Fitting an antibody to a helix-turn-helix regulator

How does a protein grip a surface where long, positively charged side chains stand beside small hydrophobic patches and exposed backbone? That is the problem posed by this site on a helix-turn-helix transcriptional regulator from Pseudomonadota.

The target sequence is: MDKTERLFSIMDALRRHRRPITAAALAEEQKVSVRTLYRDIQTLIGLGAPIDGEAGVGYMLRPGFSCRR

The binder, an antibody Fv, starts as: VH: EVQLLESGGGLVQPGGSLRLSCAASGFTFSTYEMSWVRQAPGKGLEWVSSIEPDGSNTYYADSVKGRFTISRDNSKNTLYLQMNSLRAEDTAVYYCAREPEPILSHTGGFDVWGQGTTVTVSS VL: QAVLTQPASLSASPGASASLTCTLRSGSSVNLTFTYWYQQKPGSPPQYLLRYLSDSNKQQGSGVPSRFSGSKDASANAGILLISGLQSEDEADYYCMIFHEVNDVFGGGTKLTVL

The predicted pose of the binder on its target:
């Protein structure tokens, strides 16, 4: 899976989870290291993704992100 | 003032061992990912190893995997690198480096560097 | 193939601008990858200059003059360090770095000479 496909997969996973998901759990779902997952989250935030949370706590999409792409 | 200070370098024979230390001050050490980066004489920078803030995960360049062990003692604000089975190509200045801790996740990179400690592997 | 390619050397005059390139290889896209830049003077450790993903997501290192800036050339798949108003103290080695898979990967470095 190339990086673009992985980034979209991470966004889909964040949409599916109604509560914050830890970096470890998300990395397991995406079959990457936690280190890779942290960088992917930062890339998504840098591209404008509305992600809230902290590295040791968990991540979620901000409320109100509902635009179809 | 944020500071990193490496020690433990020296002259060692091939196959020998050394343990490097990096004393950290001026920041909350336990919340930062820490790394070792080396530079052979007259050469560029090479990432060696990284360790998560709580020590739960460690990462190594292929060139050192199985020979080097990164560790940390958060109660002493100290990073370590145990180097075993040393080879001539391990000759370098070894830098301790800090990854920035952003609010939302680790962004990568090295915002603070120590002065380095020199390791020479020679017969 | 190397993950990053930097030219080995570059010369520029005082007061001019230097554009240092860092070409991403091995499938990495400059549009999806932070590029980190470091300056190293002889006998000293590297110093963090900046990181760049986009104009809306970049960070200048503490105390780094604003004449150092990051950008990218998407058509060349390259990160760029721009140094304007060159001064003699800017003569140094410059390294770019990216995260690739589980590794931090440095370019080979560019020696900048200010003549």
């Amino acid at each position: 899976m190339d990086k673009t496909e992985r980034l979209f997969s991470i966004m889909d996973a964040l949409r599916r989870h109604r509560r914050p998901i830890t970096a470890a759990a998300l990395a397991e779902e995406q079959k990457v290291s936690v280190r890779t997952l942290y960088r992917d989250i930062q890339t998504l935030i840098g591209l404008g993704a509305p992600i809230d949370g902290e590295a040791g706590v968990g991540y979620m999409l901000r409320p109100g992100f509902s635009c179809r792409r | 003032e944020v500071q990193l200070l490496e020690s433990g370098g020296g002259l060692v024979q091939p196959g020998g061992s050394l343990r490097l230390s990096c004393a950290a001050s001026g920041f909350t050490f336990s919340t930062y990912e820490m790394s070792w980066v080396r530079q052979a004489p007259g050469k560029g920078l090479e990432w060696v190893s990284s360790i998560e803030p709580d020590g739960s995960n460690t990462y190594y360049a292929d060139s050192v995997k199985g020979r080097f062990t990164i560790s940390r003692d958060n109660s002493k604000n100290t990073l370590y690198l145990q180097m075993n089975s040393l080879r001539a190509e391990d000759t370098a200045v070894y830098y301790c480096a800090r990854e920035p801790e952003p609010i939302l996740s680790h962004t990568g990179g090295f915002d603070v560097w120590g002065q380095g400690t020199t390791v020479t592997v020679s017969s | 193939q190397a993950v990053l390619t930097q030219p080995a050397s570059l010369s520029a005059s005082p007061g001019a601008s230097a554009s240092l390139t860092c070409t991403l290889r091995s499938g990495s896209s400059v549009n999806l990858t932070f590029t980190y830049w470091y300056q190293q003077k002889p006998g000293s450790p590297p110093q963090y200059l900046l990181r760049y993903l986009s104009d809306s997501n970049k960070q200048q290192g503490s105390g780094v003059p604003s004449r150092f800036s990051g950008s990218k050339d998407a058509s060349a798949n390259a990160g760029i360090l721009l140094i304007s108003g060159l001064q003699s103290e800017d003569e140094a080695d410059y390294y770019c770095m990216i995260f690739h898979e589980v590794n931090d990967v440095f370019g080979g470095g560019t020696k900048l000479t200010v003549l």

Binder residues carry H: for heavy chain or L: for light, numbered sequentially along each; target residues have no prefix. Every structure and outcome here is a computer prediction, not a laboratory measurement. Each variant is compared with the baseline, the best design so far.

What happens with H:Ile103 to Gly, L:Thr33 to Tyr and L:Glu101 to Asp? The isoleucine grazes Gly53, Glu54 and Ala55, the threonine grazes Lys3, and the glutamate's backbone hydrogen-bonds to Thr36. This variant is a far poorer predicted binder, with no reliable placement. Glycine may loosen the third heavy-chain loop.

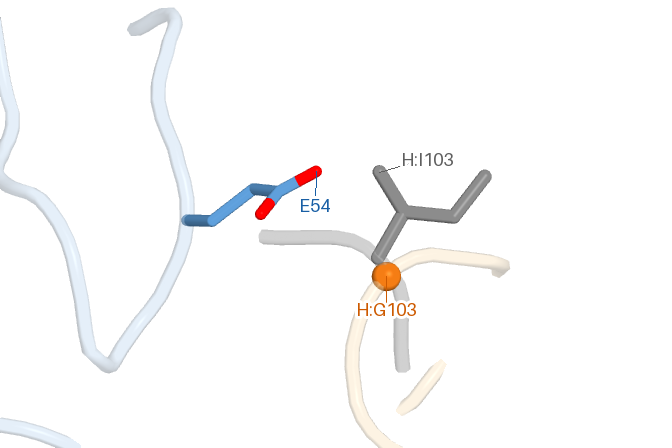
H:Ile103 to Gly on the baseline pose near Glu54, with the old side chain gray, the new orange and the target blue. In every panel, a dashed line is a polar contact in that particular model; the text follows the consensus of the predictions, so the two can differ.

How about H:Glu52 to Asn, H:Ile103 to Leu and L:Phe99 to Ile? The first two only brush the target, while the phenylalanine lies against Arg35, Thr36 and Arg39. The result is a much poorer predicted binder whose pose is uncertain. Losing both a ring and an acid near the arginines could be responsible.

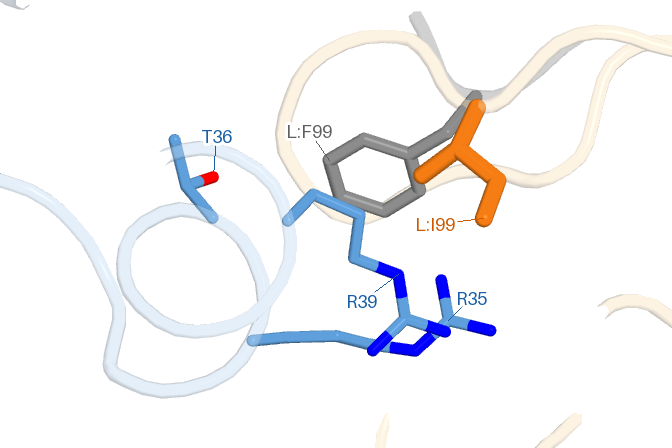
L:Phe99 to Ile on the baseline pose, with Arg35, Thr36 and Arg39.

What if L:Phe99 to Glu comes with H:Ser105 to Ile and L:Thr33 to Tyr? The serine touches Gln42 and hydrogen-bonds to the Tyr38 backbone. This is a far better predicted binder, and all three swaps enter the baseline. L:Glu99 forms a salt bridge with Arg39, H:Ile105 meets Ile45, and L:Tyr33 rests on Lys3. Among other shifts, L:Glu101 gains a bridge to Arg6 while H:Glu33 loses its bridge to Arg39. Charge pairing and hydrophobic contact plausibly help, though no swap can be credited alone.

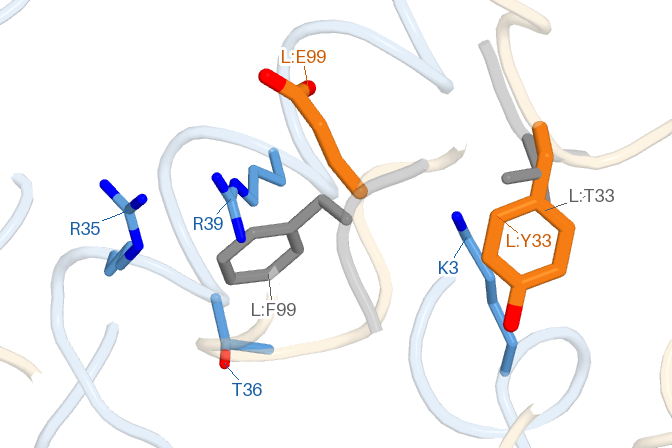
L:Phe99 to Glu and L:Thr33 to Tyr, with Lys3, Arg35, Thr36 and Arg39.

What comes of L:Tyr33 to Trp, L:Leu53 to Val and L:Glu101 to Asn? These residues contact Lys3, the Gly46 and Leu47 patch, and Arg6, respectively. They give a far poorer predicted binder that cannot be placed confidently. Neutral asparagine cannot keep the Arg6 salt bridge, which may be part of the cost.

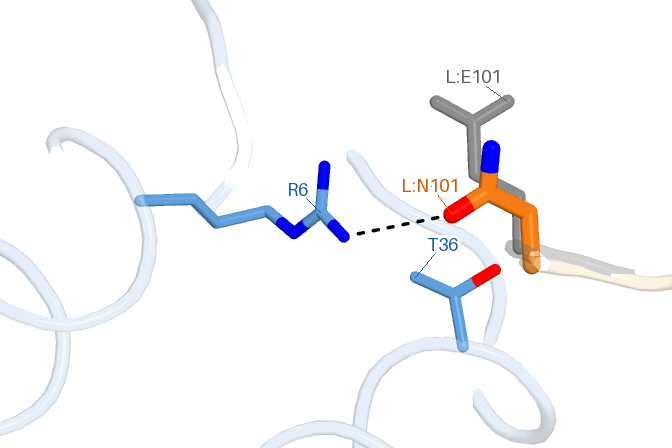
L:Glu101 to Asn, with Arg6 and Thr36.

H:Ser50 hydrogen-bonds to Arg35, L:Asn57 touches Gly46, and L:Glu99 pairs with Arg39, so what follows from H:Ser50 to Glu, L:Asn57 to Phe and L:Glu99 to Tyr? A much poorer predicted binder follows, without a settled pose. All three side chains grow, so crowding may compound the lost charge pair.

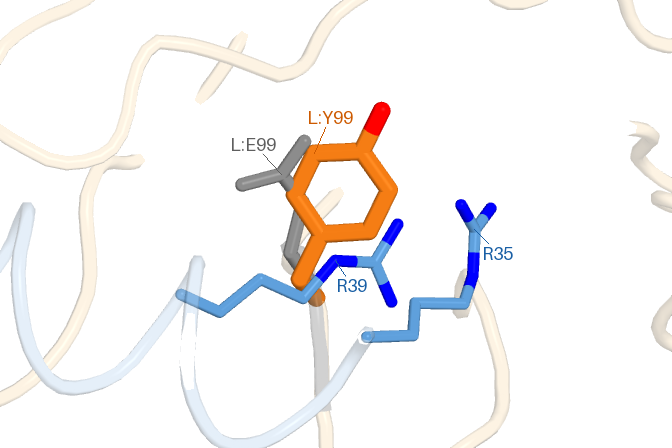
L:Glu99 to Tyr on the baseline pose, with Arg35 and Arg39.

And H:Ser50 to Asp, L:Tyr33 to Arg and L:Asp104 to Gln? The serine meets Arg35, the tyrosine Lys3, and L:Asp104 bridges both Arg35 and Arg39. This too is a far poorer predicted binder, with no dependable pose. Removing the double bridge and putting a positive charge beside Lys3 are likely liabilities.

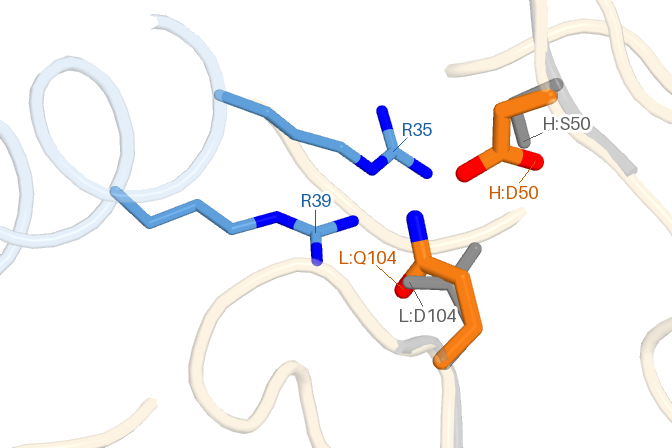
H:Ser50 to Asp and L:Asp104 to Gln on the baseline pose, with Arg35 and Arg39.

How do H:Glu33 to Met, L:Phe34 to Pro and L:Val102 to Gln fare? The glutamate pairs with Arg35, the ring leans on Gln42, and the valine's backbone bonds to Arg35 and Arg39. They make a much poorer predicted binder, its position unresolved. Methionine lacks the charge, and proline may distort the first light-chain loop.

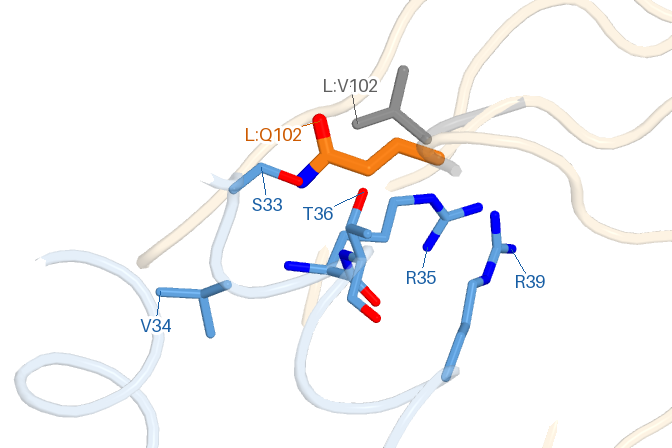
L:Val102 to Gln on the baseline pose, with Arg35, Thr36 and Arg39.

What about H:Leu104 to Met, H:Ile105 to Leu and L:Tyr33 to Val, replacing residues that sit against Gly53, Ile45 and Lys3? The variant is a poorer predicted binder. Methionine reaches the target's Glu54 and Tyr59, but leucine leaves Ile45 and valine hardly reaches Lys3. Bridges from H:Glu99 to Arg39 and L:Glu101 to Arg6 also disappear. Shape seems to matter beyond being hydrophobic.

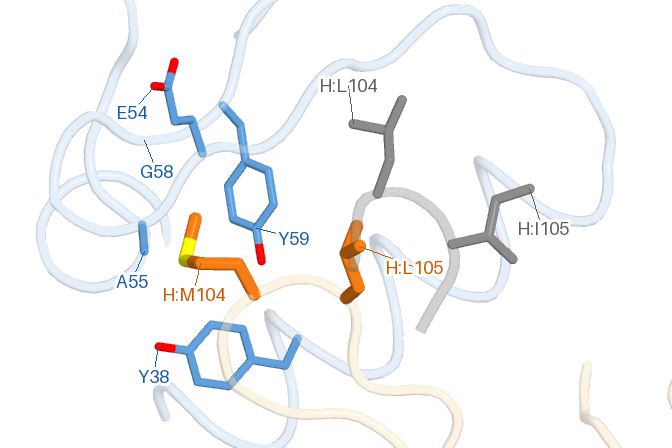
H:Leu104 to Met and H:Ile105 to Leu, with the baseline overlaid on the variant's pose near Tyr38, Glu54 and Tyr59.

Where do L:Leu32 to Lys, L:Glu99 to Phe and L:Asn103 to Asp lead? The leucine contacts Lys3 and Thr4, while the glutamate and the asparagine's backbone hold Arg39. They lead to a far poorer predicted binder with no convincing pose. Lysine may repel Lys3, and the new acid apparently cannot make up for the other changes.

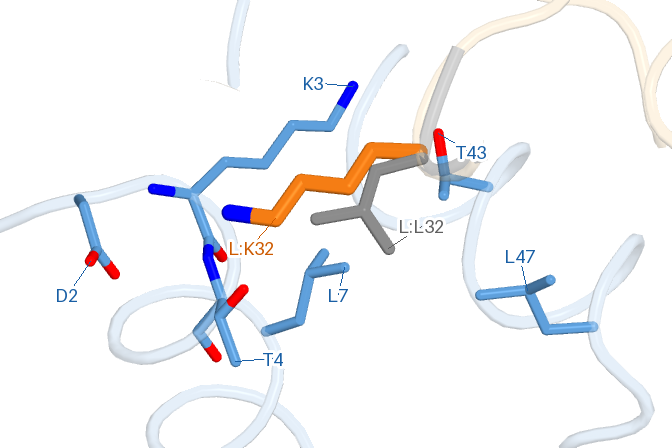
L:Leu32 to Lys on the baseline pose, with Lys3, Thr4, Leu7 and Thr43.

What do H:His106 to Gln, L:Tyr33 to Thr and L:Asp104 to Glu do? The histidine's backbone bonds to Gln42, the tyrosine covers Lys3, and the aspartate bridges Arg35 and Arg39. Together they yield a much poorer predicted binder. L:Glu104 keeps both bridges, but the other two positions nearly lose contact, and the H:Glu99 and L:Glu101 bridges break. Conserving charge does not appear sufficient to preserve the surrounding network.

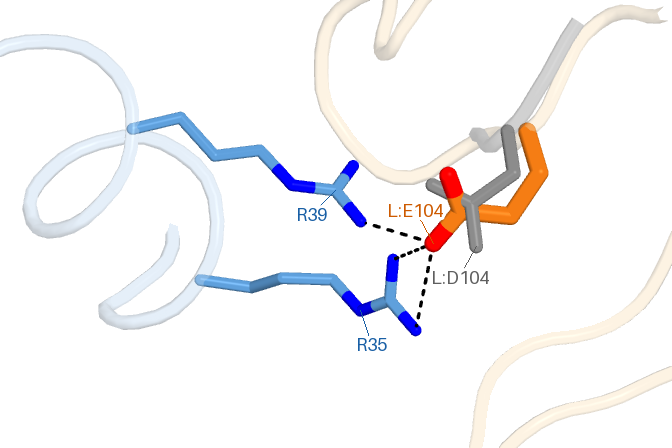
L:Asp104 to Glu, with Arg35 and Arg39.

How does the design respond to H:His106 to Ala beside Gln42, with L:Glu99 to Asp and L:Asp104 to Phe at the acids holding Arg39? It becomes a far poorer predicted binder, and the pose shifts. L:Asp99 still bridges Arg39, while L:Phe104 merely lies against Arg35 and H:Ser50 loses its hydrogen bond. A ring is probably a weak substitute for an acid serving two arginines.

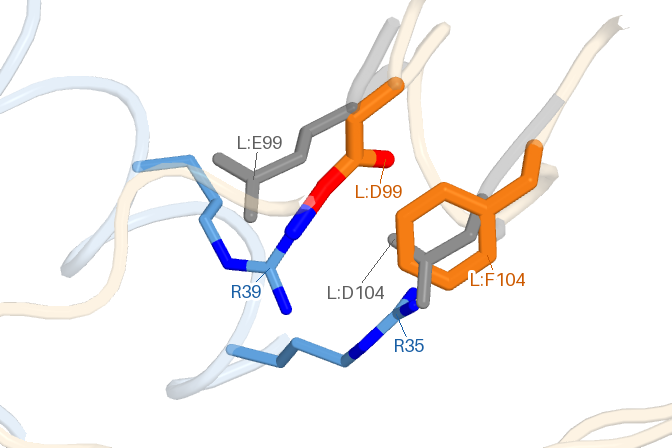
L:Glu99 to Asp and L:Asp104 to Phe, with Arg35 and Arg39.

What would you expect of H:Tyr59 to Val, L:Tyr33 to Glu and L:Glu101 to Lys? The rings rest on Arg35 and Lys3, and the glutamate pairs with Arg6. A much poorer predicted binder emerges, with no trustworthy placement. Lysine facing Arg6 and the loss of two rings may outweigh any new attraction to Lys3.

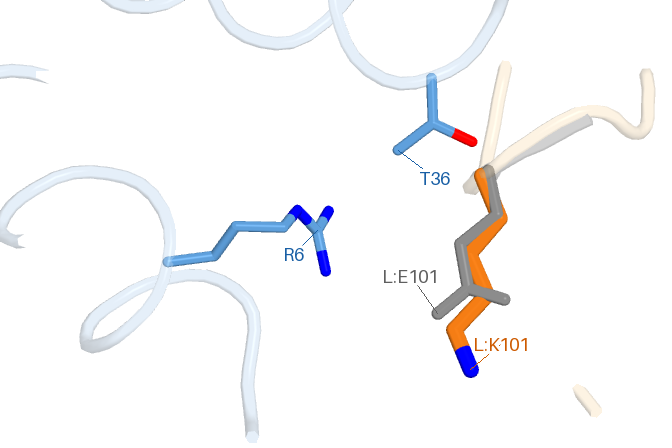
L:Glu101 to Lys on the baseline pose, with Arg6 and Thr36.

What if H:Ile103 to Ser and H:His106 to Thr, both beside Gln42, accompany L:Glu99 to Tyr at the Arg39 bridge? This is a poorer predicted binder. The backbone bond to Gln42 passes from H:His106 to H:Ser103, and tyrosine touches Arg39 without pairing with its charge, a likely cost. Since a pose survives here, tyrosine alone probably does not explain its earlier variant's larger drop.

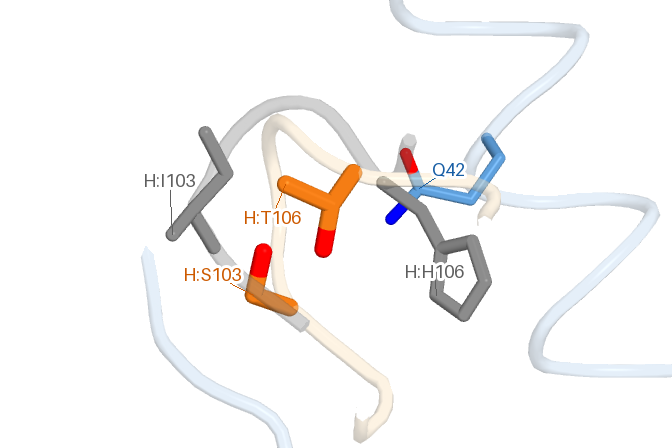
H:Ile103 to Ser and H:His106 to Thr, with Gln42.

How about H:Ser50 to Gly and H:Tyr59 to Pro, both at Arg35 contacts, plus L:Tyr33 to His at Lys3? The outcome is a far poorer predicted binder of uncertain pose. Arg35 presumably loses a hydroxyl partner and an aromatic wall, and proline may strain the binder's backbone.

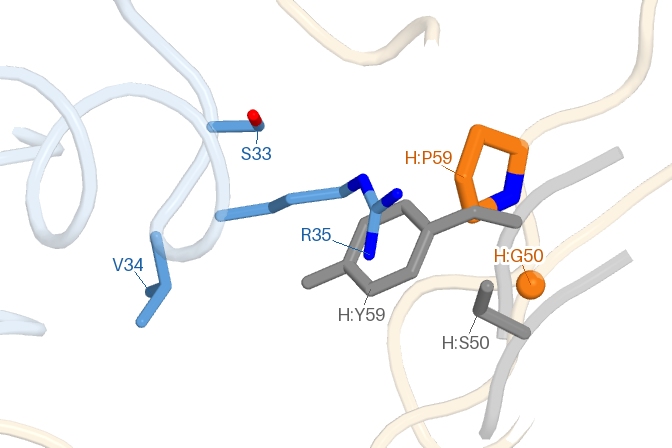
H:Tyr59 to Pro and H:Ser50 to Gly, with Ser33, Val34 and Arg35.

What results from H:Thr107 to Val, L:Phe34 to Trp and L:Leu53 to Ile? The threonine has no lasting contact, the ring meets Gln42, and the leucine covers Gly46 and Leu47. This variant is a better predicted binder and becomes the baseline. L:Trp34 spans Gln42 and Gly46 and hydrogen-bonds to the Gln42 backbone, which phenylalanine's ring cannot do. L:Ile53 adds Thr43, while H:Val107 only skims Gln42. New hydrogen bonds join L:Leu32 to Thr43 and L:Asn57 to Gly46. A closer fit along this helix likely explains the combined gain.

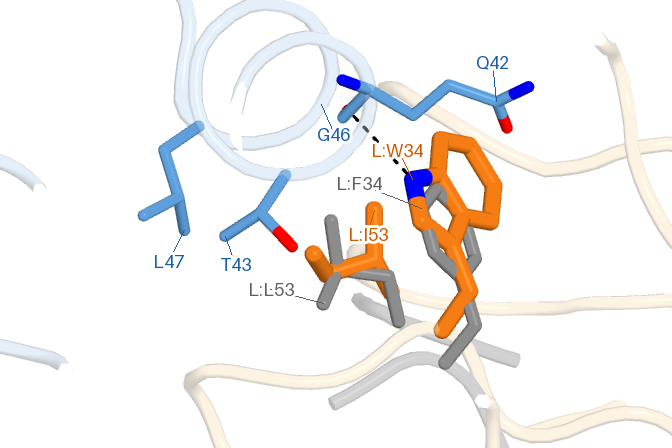
L:Leu53 to Ile and L:Phe34 to Trp, with Gln42, Thr43, Gly46 and Leu47.

And H:Ile105 to Ser, H:His106 to Gln and L:Glu99 to Phe, at the contacts with Ile45, Gln42 and Arg39? They produce a much poorer predicted binder that lacks a reliable pose. Two swaps restore starting residues, suggesting again that the Ile45 contact, the Arg39 bridge or both matter.

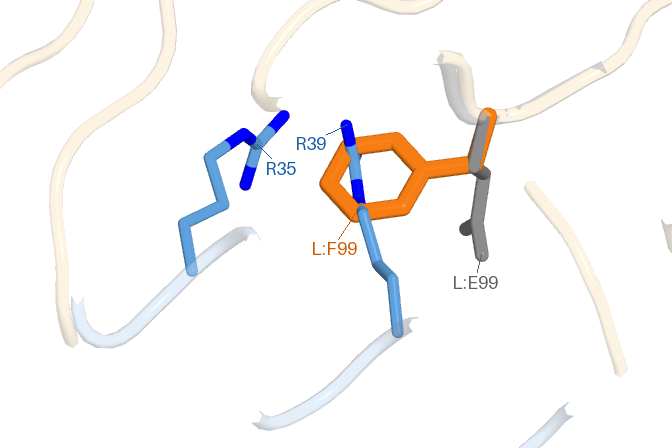
L:Glu99 to Phe on the baseline pose, with Arg35 and Arg39.

The best design overall carries H:Ser105 to Ile, H:Thr107 to Val, L:Thr33 to Tyr, L:Phe34 to Trp, L:Leu53 to Ile and L:Phe99 to Glu. It is a far better predicted binder than the start, with a confidently modelled interface.

Its sequence is: VH: EVQLLESGGGLVQPGGSLRLSCAASGFTFSTYEMSWVRQAPGKGLEWVSSIEPDGSNTYYADSVKGRFTISRDNSKNTLYLQMNSLRAEDTAVYYCAREPEPILIHVGGFDVWGQGTTVTVSS VL: QAVLTQPASLSASPGASASLTCTLRSGSSVNLYWTYWYQQKPGSPPQYLLRYISDSNKQQGSGVPSRFSGSKDASANAGILLISGLQSEDEADYYCMIEHEVNDVFGGGTKLTVL

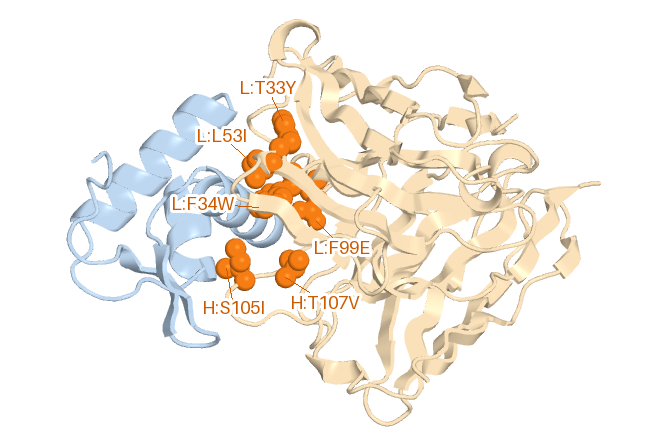
The whole final complex, target pale blue and binder pale orange, with side chains changed from the start as orange spheres.

What, then, does this target want? Swaps always come in groups here, so single-position preferences remain inferences. The predictions favor acids facing its arginines: H:Glu33 at Arg35, L:Glu99 at Arg39, L:Asp104 at both and L:Glu101 at Arg6. Small, polar H:Ser50, aromatic H:Tyr59 and the backbone of the third light-chain loop complete that network.

Elsewhere they favor fitted hydrophobic and aromatic side chains: L:Leu32 and L:Tyr33 on Lys3, H:Leu104 on Gly53, H:Ile105 on Ile45, and L:Trp34 and L:Ile53 along the helix from Gln42 to Leu47. They disfavor combinations that remove or resize the paired acids, put positive charges near Lys3 or Arg6, or bring glycine or proline into the binding loops.